Side-chain substitutions in a minibinder against a KaiC-like protein

The target was a KaiC-like domain-containing protein from Spirochaetota, or possibly one domain of it, with this sequence: MDIKELNSVSPLRVFDEAINGGLGRGNLGVIVSRHGIGKTACLVHLATDKLFKGESVIHVSFSGNVEHVINWYKEVFREISEMQSLDDAALVYNAILANRVVMNFSQEQVPVEKILASLESLINQGSFKADCVLFDGYKLTVADEEDIVKIKEFAKKMNIEVWFSVSPVRPDVVYDEHGVPNSLVKYYDLIDVLIALRYDDKIDKVVMTVVRSHHINVPKPMQVNLDPRTMLISK

The starting design was a minibinder of 75 residues: GPKHINLLGIDVEELLDFLDEQEYSLLVFRDPLGTPYAFVIKPGGTVQVLYDDDPEELLEKLREFVAELKEEAAQ

Predicted structure:
């Protein structure tokens, strides 16, 4: 069985096809939702798909709950391994983990310059080639626009793609029909792919919507239903 | 095995026995902007990042973090 085929049920596989081959290097993607919907799990699915392709990932956790992130990697791999009846699952898991780093900062409110310097140091001094960096829980909706520009220039410089998981900080934010907070609109020119998650309690599913792709509003947004417990594709 | 690399020259000697016992690697360096940094690298690919503009303050932050790790290990 080809390792690249092992992640065929990943929501981001359907997503890659819908956005014509993915985010692309030098680009910024956003997964946005209310708190607690499953954004970290979606990032882990994205990372796992890249790891199965032989790519390397730096997962930056800004929430400080590193064990939660690690547990998601174990859970997502277990689900995929069981669904595909993978031989030598432990050996495969150890091989893909060699290409993933989870990074955490001891300080709160780390300036973007220090975040980027840390990533560059890990890549250069730690000799860790990165293809993708995940900013899990970065407070993008309250960020200085200049900071996001610096992250985009860094992505171009390092030839990497960057994904953010975003929840609004303010409780009074207004959401559109797909679950995109109005506080995100001012960053639209900097975001190359925008995905929204919303829980639909009528069907007990998380609805994932590709809202923007490469600076174009998608006229009929591509939607996929996800199982809220695994964040795998569901009917 | 764990690796301990000190490119900054601060005195981390007192920390190394515990870090080695827990198989943690330590990298202490200046970033491209000249800021003192420490990476504490745990088994399984987790990197804890500490920094401070003052190398002695970085050392104190590192001592505090290792003390937290010691308390966790004792539980």
């Amino acid at each position: 069985m080809d390792i690249k085929e092992l992640n065929s049920v990943s929501p981001l596989r359907v997503f890659d096809e819908a956005i014509n081959g993915g985010l692309g290097r030098g680009n910024l993607g956003v997964i946005v939702s209310r708190h607690g919907i499953g954004k970290t799990a979606c990032l882990v699915h994205l990372a796992t798909d890249k790891l199965f392709k032989g790519e390397s990932v730096i997962h930056v956790s800004f929430s400080g709950n590193v064990e939660h992130v690690i547990n998601w990697y174990k859970e997502v791999f277990r689900e995929i391994s069981e669904m595909q009846s993978l031989d030598d699952a432990a050996l495969v898991y150890n091989a893909i983990l060699a290409n993933r780093v989870v990074m955490n900062f001891s300080q709160e409110q780390v300036p973007v310059e220090k975040i980027l310097a840390s990533l560059e140091s890990l890549i250069n001094q730690g000799s860790f080639k990165a293809d993708c960096v995940l900013f899990d829980g970065y407070k993008l909706t309250v960020a200085d626009e200049e900071d996001i520009v610096k992250i985009k220039e860094f992505a171009k410089k390092m030839n990497i793609e960057v994904w953010f998981s975003v929840s609004p900080v303010r409780p009074d934010v207004v959401y559109d029909e797909h679950g995109v907070p109005n506080s995100l609109v001012k960053y639209y020119d900097l975001i190359d792919v925008l995905i929204a998650l919303r829980y639909d309690d009528k069907i007990d599913k998380v609805v994932m919507t590709v809202v923007r792709s490469h600076h174009i509003n998608v006229p009929k947004p591509m939607q996929v239903n996800l199982d809220p417990r695994t964040m795998l594709i569901s009917k | 095995g764990p690796k301990h690399i000190n490119l900054l020259g601060i005195d981390v000697e007192e920390l190394l026995d515990f870090l080695d016992e827990q198989e943690y690697s330590l990298l202490v360096f200046r970033d491209p902007l000249g800021t003192p940094y420490a990476f504490v690298i745990k088994p399984g690919g987790t990197v804890q990042v500490l920094y401070d503009d003052d190398p002695e303050e970085l050392l104190e932050k590192l001592r505090e973090f290792v003390a937290e790790l010691k308390e966790e290990a004792a539980q």

The site comprised a target strand running from Arg100 to Phe105, the loop after it and neighboring helices, chiefly the one bearing Lys114, Ala117, Ser118, Ser121 and Leu122. The binder's fourth strand paired with this strand and the start of the loop through backbone hydrogen bonds from Gly45, Val47 and Val49. Side chains from its second and third strands lay against the Lys114 helix.

All structures and outcomes described here came from computation, and no affinity was measured. Each mutant was compared with its parent, the best design up to that point.

The mutant Gln48Glu/Lys61Glu was expected to bind about as well as the starting design. On the binder's fourth strand, Gln48 had formed hydrogen bonds with target Asn104 and Ser106. Glutamate, similar in shape but charged, kept the bond to Asn104 and lost the one to Ser106. On the binder's second helix, Glu61 formed a hydrogen bond with target Gln107, which lysine had only grazed. The loss and gain may have offset each other, and neither substitution was kept.

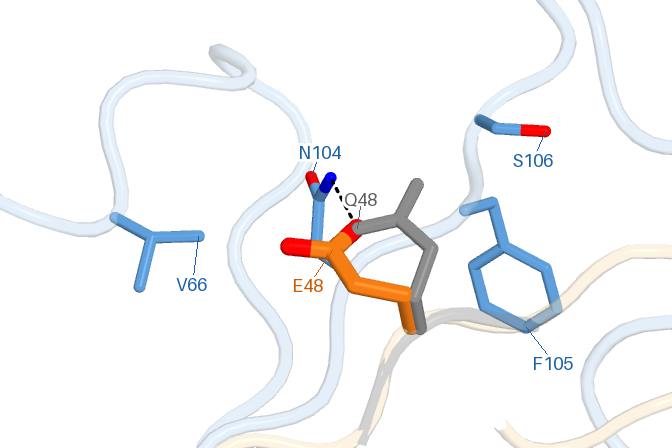
Gln48Glu is shown near target Asn104, Phe105 and Ser106, with the old side chain in gray, the new one in orange and target residues in blue. Here and below, any dashes link polar atoms that lie close in one sampled model; the discussion ignores those that don't recur across predictions.

Gly1Met/Lys61Glu was neither favored nor disfavored by the calculation. The binder's first residue made no lasting contact with the target as either glycine or methionine. Glu61 this time only brushed target Gln107, as lysine had, which suggested that its hydrogen bond in the previous mutant was marginal. The parent was unchanged.

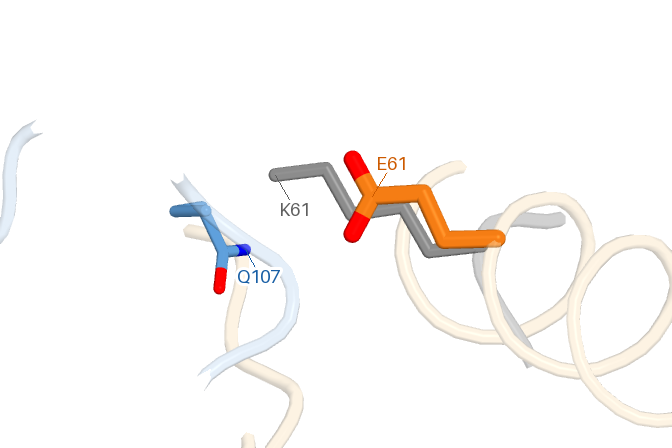
Lys61Glu is shown beside target Gln107.

The calculation strongly disfavored Gly44Ala/Tyr51His. In the parent, the backbone of Gly44, in the loop before the fourth strand, formed a hydrogen bond with target Arg100. At the strand's other end, Tyr51 lay against target Gln107, Val110 and Lys114, with its backbone bonded to Gln107. The mutant could not be placed reliably on the target and was set aside. Alanine may have strained the loop, or the smaller, more polar histidine may have filled the tyrosine's place poorly, but the effects could not be separated.

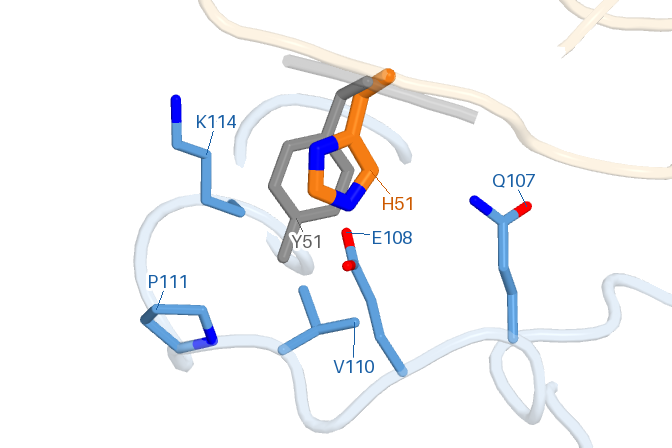
Tyr51His is shown among target Gln107, Val110, Pro111 and Lys114.

Asp31Trp was expected to be a weaker binder. Asp31, on the binder's second strand, had rested against target Ala117. Tryptophan lay against target Ser121 instead, and binder Phe39 lost its own contact with that serine. The bulky indole thus appeared to compete with a neighbor for surface that was already covered. Aspartate was retained.

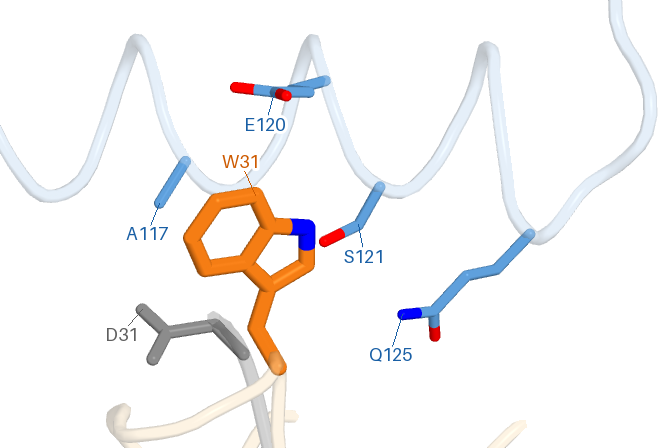
Asp31Trp is shown with target Ala117, Glu120, Ser121 and Gln125.

Tyr51Asn was strongly disfavored and was not carried forward. No dependable model of the complex emerged, so the asparagine's contacts were unknown. A short polar amide would, however, be a poor substitute for an aromatic ring against target Val110 and the aliphatic parts of Gln107 and Lys114. As a single substitution, this mutant showed that replacing Tyr51 could by itself undo the predicted interface.

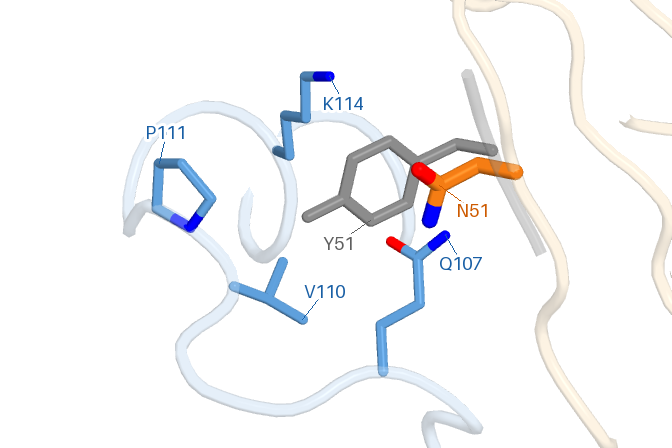
Tyr51Asn is shown with target Gln107, Val110, Pro111 and Lys114.

Thr46Ile was favored by the calculation. Thr46, on the binder's fourth strand, had made only glancing contact with target Val66, Ile70 and Val102, whereas isoleucine settled against Val66 and Ile70. The substitution preserved the beta branching that suits a strand while exchanging a hydroxyl for a larger hydrocarbon group, which probably covered this nonpolar patch more fully. The mutant became the parent.

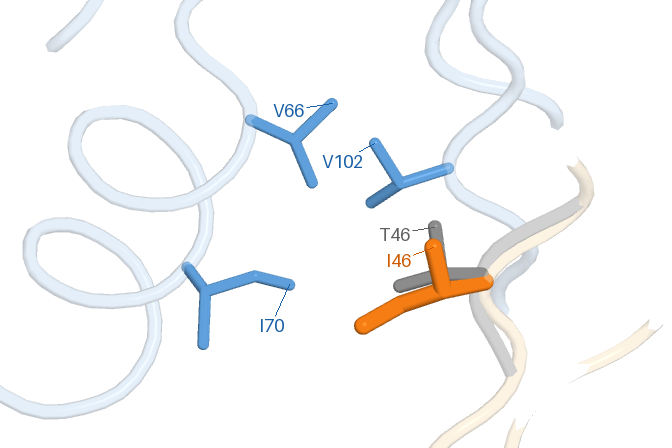
Thr46Ile is shown next to target Val66, Ile70 and Val102.

Against this new parent, Phe39Ile/Val49His was expected to be a much weaker binder. Phe39, on the binder's third strand, had spanned target Ser118, Ser121 and Leu122, but isoleucine reached only Leu122. Binder Val49 had lain against target Met103 and Phe105. Histidine kept the Phe105 contact and bonded to the backbone of target Asn104, but lost Met103 and the backbone pairing at its position.

Elsewhere in the binder, Tyr37, Val47 and Gln48 lost hydrogen bonds, while Pro32 and Leu33 gained contacts with the target helix. The pattern suggested that the binder had shifted at the expense of strand pairing. Either substitution could have been responsible, and both were dropped.

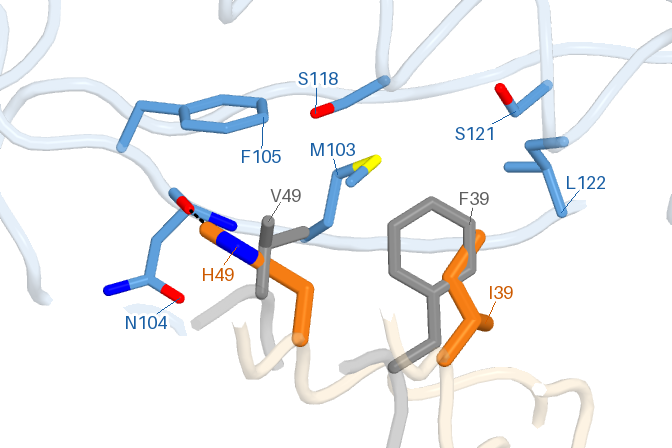
Phe39Ile/Val49His is shown with target Met103, Asn104, Phe105, Ser118, Ser121 and Leu122.

Phe39Val, made alone, was heavily disfavored. The calculation found no convincing bound arrangement for it. Valine suits a strand and is hydrophobic, but it was probably too short to cover target Ser118, Ser121 and Leu122 as the phenyl ring had. Nonpolar character alone evidently did not suffice, and Phe39 stayed.

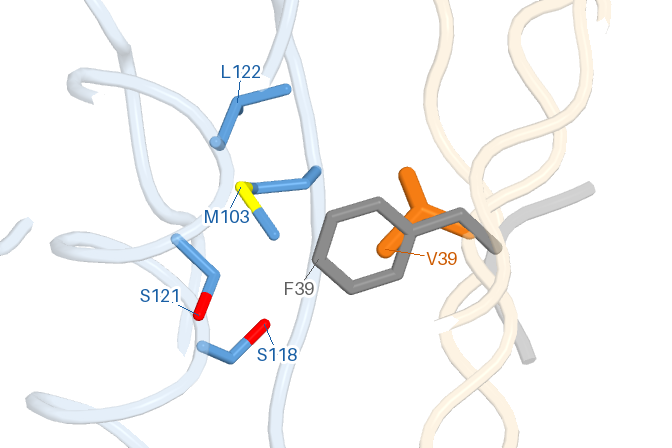
Phe39Val is shown facing target Met103, Ser118, Ser121 and Leu122.

Much weaker binding was predicted for Val47Ile/Tyr51Ala. In the parent, Val47 touched target Val101 and paired with the backbone of target Val102 and Asn104, while Tyr51 covered target Gln107, Val110 and Lys114. The mutant's position on the target was too uncertain for contacts to be assigned. In view of Tyr51Asn, removal of the ring was a plausible cause, leaving the effect of Val47Ile unknown. Neither substitution was retained.

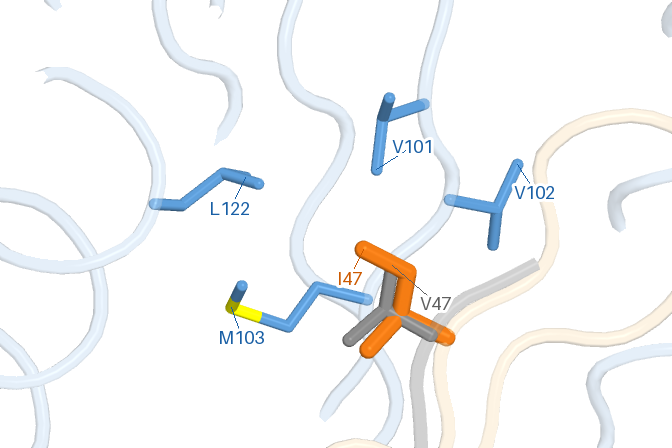
Val47Ile is shown near target Val101, Val102, Met103 and Leu122.

Phe29Arg/Gly45Ser was strongly disfavored by the calculation and gave no trustworthy complex. Phe29, on the binder's second strand, had rested on target Ser121, and binder Gly45 had paired with the backbone of target Val102. Arginine put a flexible, charged chain in place of a flat ring, and serine added a side chain where the backbones approached closely. Either might have disturbed the fit, and the parent was kept.

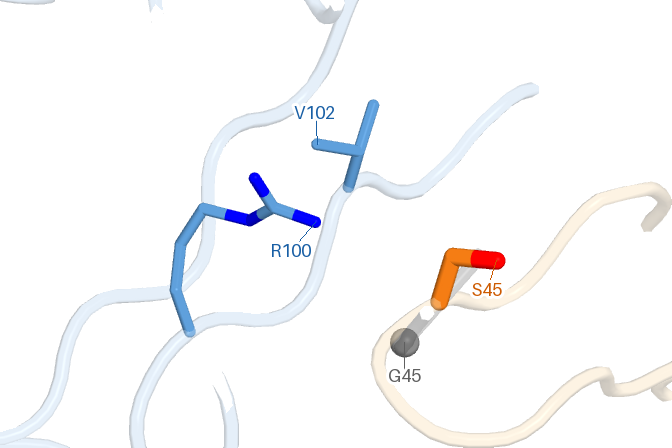
Gly45Ser is shown near target Arg100 and Val102, with the mutant superimposed on the parent's pose.

Gly45Glu/Ile46Val was expected to bind far more weakly than the parent. Glu45 preserved the backbone bond to target Val102, and Val46 still touched target Val66 but no longer reached Ile70. So small a change in contacts did not explain so large an effect. Replacing glycine may have carried a conformational cost, although this mutant did not isolate it. Both substitutions were discarded.

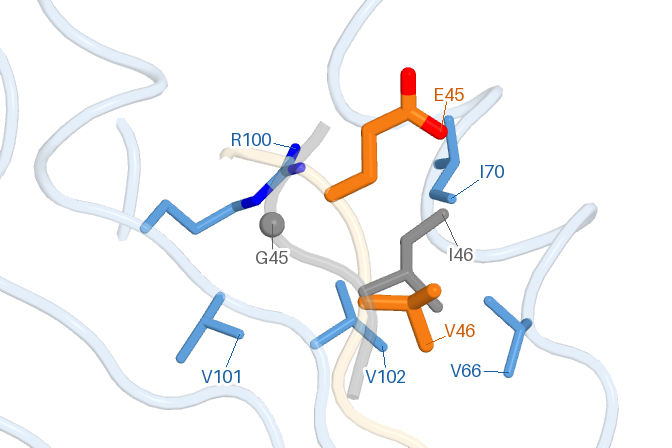
Gly45Glu/Ile46Val is shown with target Val66, Ile70, Arg100 and Val102.

The calculation rated Ile46His about level with the parent. Histidine kept the contact with target Val66, gave up Ile70 and formed a hydrogen bond with target Asn104, against which binder Gln48 no longer packed. A polar interaction had apparently compensated for lost nonpolar contact, so position 46 did not strictly require a hydrocarbon side chain. Ile46 remained in the parent.

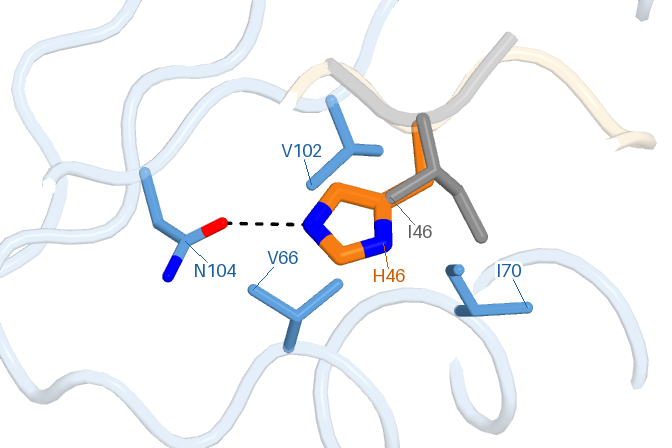
Ile46His is shown among target Val66, Ile70, Val102 and Asn104.

Phe29Gln/Ile46Pro was disfavored by a wide margin. It removed the ring that had met target Ser121 and the isoleucine that had met target Val66 and Ile70, and no reliable binding mode was found. Proline lacks an amide hydrogen and restricts the backbone, so it may have distorted the pairing strand. A contribution from Phe29Gln could not be excluded, and the mutant was set aside.

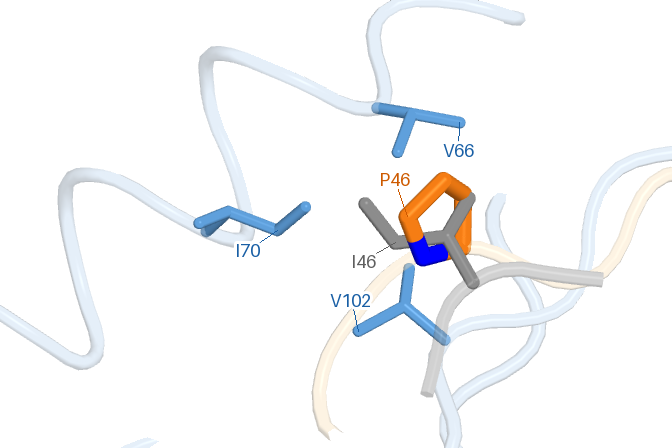
Ile46Pro is shown beside target Val66, Ile70 and Val102.

Gln48Ser/Val49Thr was expected to be a weaker binder. The shorter Ser48 kept a hydrogen bond to target Asn104 but lost glutamine's packing there and its bond to target Ser106. Thr49 maintained the strand pairing and the contact with target Phe105, and added a bond to the backbone of Asn104. It lost target Met103, which binder Phe39 now touched. Reduced side-chain packing along the strand probably outweighed the gains, and neither substitution was carried forward.

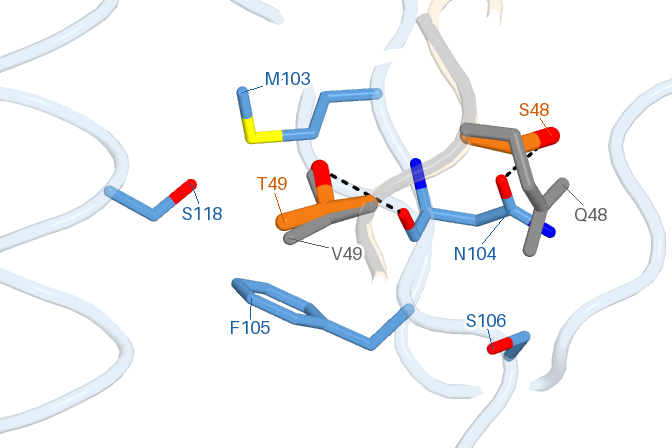
Gln48Ser/Val49Thr is shown along target Met103, Asn104, Phe105 and Ser106.

The calculation favored Leu7Arg/Lys61Arg. Leu7, in a binder loop, had scarcely reached target Gln125, whereas Arg7 formed a hydrogen bond with it. On the binder's second helix, Arg61 lay against target Gln107, which lysine had only skimmed. Binder Gln48 lost its bond to target Ser106. Arginine's length and broad guanidinium group may have helped it engage these peripheral glutamines, although neither substitution was tested alone. Both passed into the new parent.

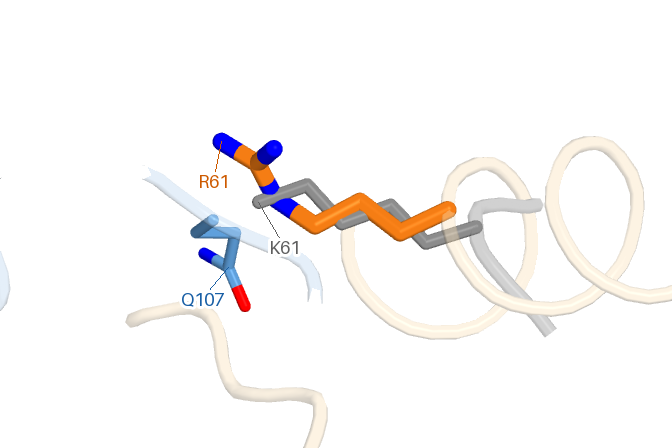
Lys61Arg is shown beside target Gln107.

Tyr37Thr/Phe65Tyr was expected to be a stronger binder and became the parent in turn. Tyr37, on the binder's third strand, had touched target Ser118 and bonded to the backbone of target Lys114. Thr37 bonded to the lysine's side chain instead, and binder Asp31 gained a salt bridge with the same lysine. Binder Pro32 came to rest on target Ala117 and Glu120. In exchange, binder Thr35 lost its contacts with Lys114, and Val49 lost its backbone bond to target Ser106.

On the binder's second helix, Phe65 had made slight contact with target Ser106, and Tyr65 made none that persisted. The contacts suggested that a smaller residue at position 37 let the binder reorganize around Lys114, but the gain could be assigned only to the pair.

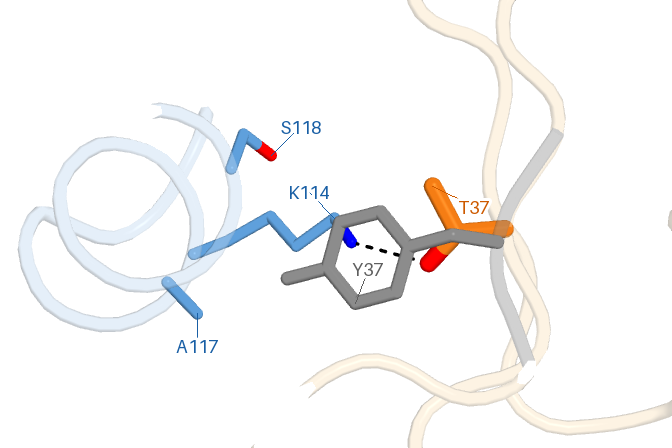
Tyr37Thr is shown with target Lys114, Ala117 and Ser118.

Phe39Trp was strongly disfavored and was not kept. In this parent, Phe39 contacted target Met103, Ser118, Ser121 and Leu122, of which tryptophan retained only Ser121 and Leu122. Target Lys114 left binder Asp31 and Thr37 and returned to Thr35, and the backbone bond with target Val102 slipped from binder Gly45 to Gly44. The larger ring seemed to have pushed the binder out of position. Together with Phe39Val, this pointed to a space closely matched to phenylalanine.

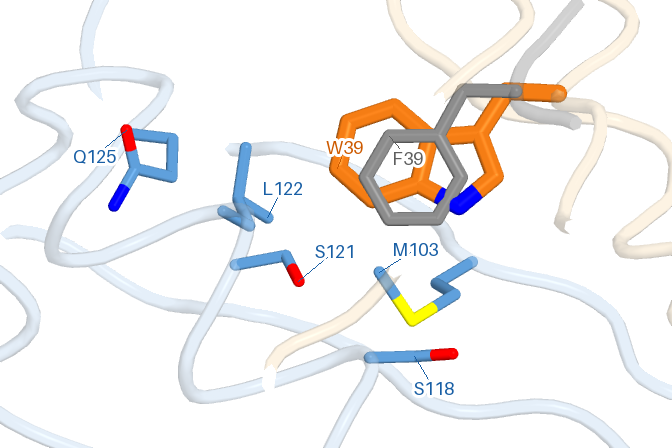
Phe39Trp is shown with target Met103, Ser118, Ser121, Leu122 and Gln125.

The best design overall therefore carried Leu7Arg/Tyr37Thr/Thr46Ile/Lys61Arg/Phe65Tyr. Its interface was predicted with confidence, and it was expected to be a much stronger binder than the starting design.

Its sequence was: GPKHINRLGIDVEELLDFLDEQEYSLLVFRDPLGTPTAFVIKPGGIVQVLYDDDPEELLERLREYVAELKEEAAQ

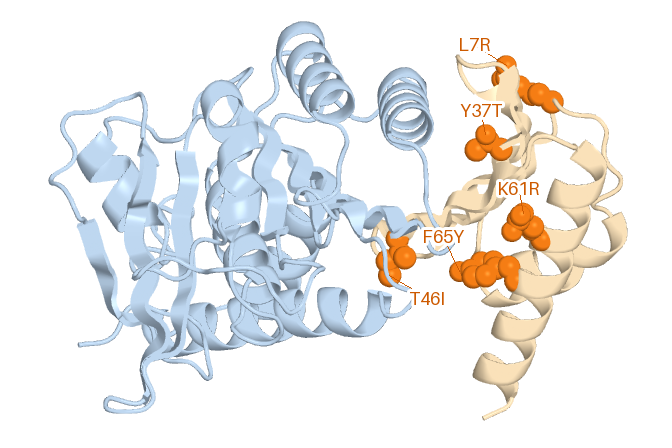
The whole final complex is shown with the target in pale blue, the binder in pale orange and the side chains that differ from the starting design as orange spheres.

Taken together, the predictions favored a binder that paired an edge strand with target Val102 and Asn104 and supported it with closely fitting side chains. The clearest preferences were for Phe39, between target Met103 and the Ser118 to Leu122 stretch of helix, and Tyr51, against target Gln107, Val110 and Lys114. Position 46 did best with a side chain able to reach target Val66, either isoleucine, which also met Ile70, or histidine, which bonded to Asn104. The favored designs also kept Phe29, Gly44, Gly45, the nonpolar Val47 and Val49 and the hydrogen-bonding Gln48, although these were varied only in double mutants. Double mutants likewise supported a small polar residue at position 37, joining Asp31 at target Lys114, and arginines near the target's peripheral glutamines.

The predictions argued against a smaller or larger residue at position 39, loss of the tyrosine at 51 and a bulky ring at 31. With less certainty about the individual cause, they also disfavored replacing Phe29 or the glycines at 44 and 45, putting proline in the pairing strand and placing a polar side chain at position 49.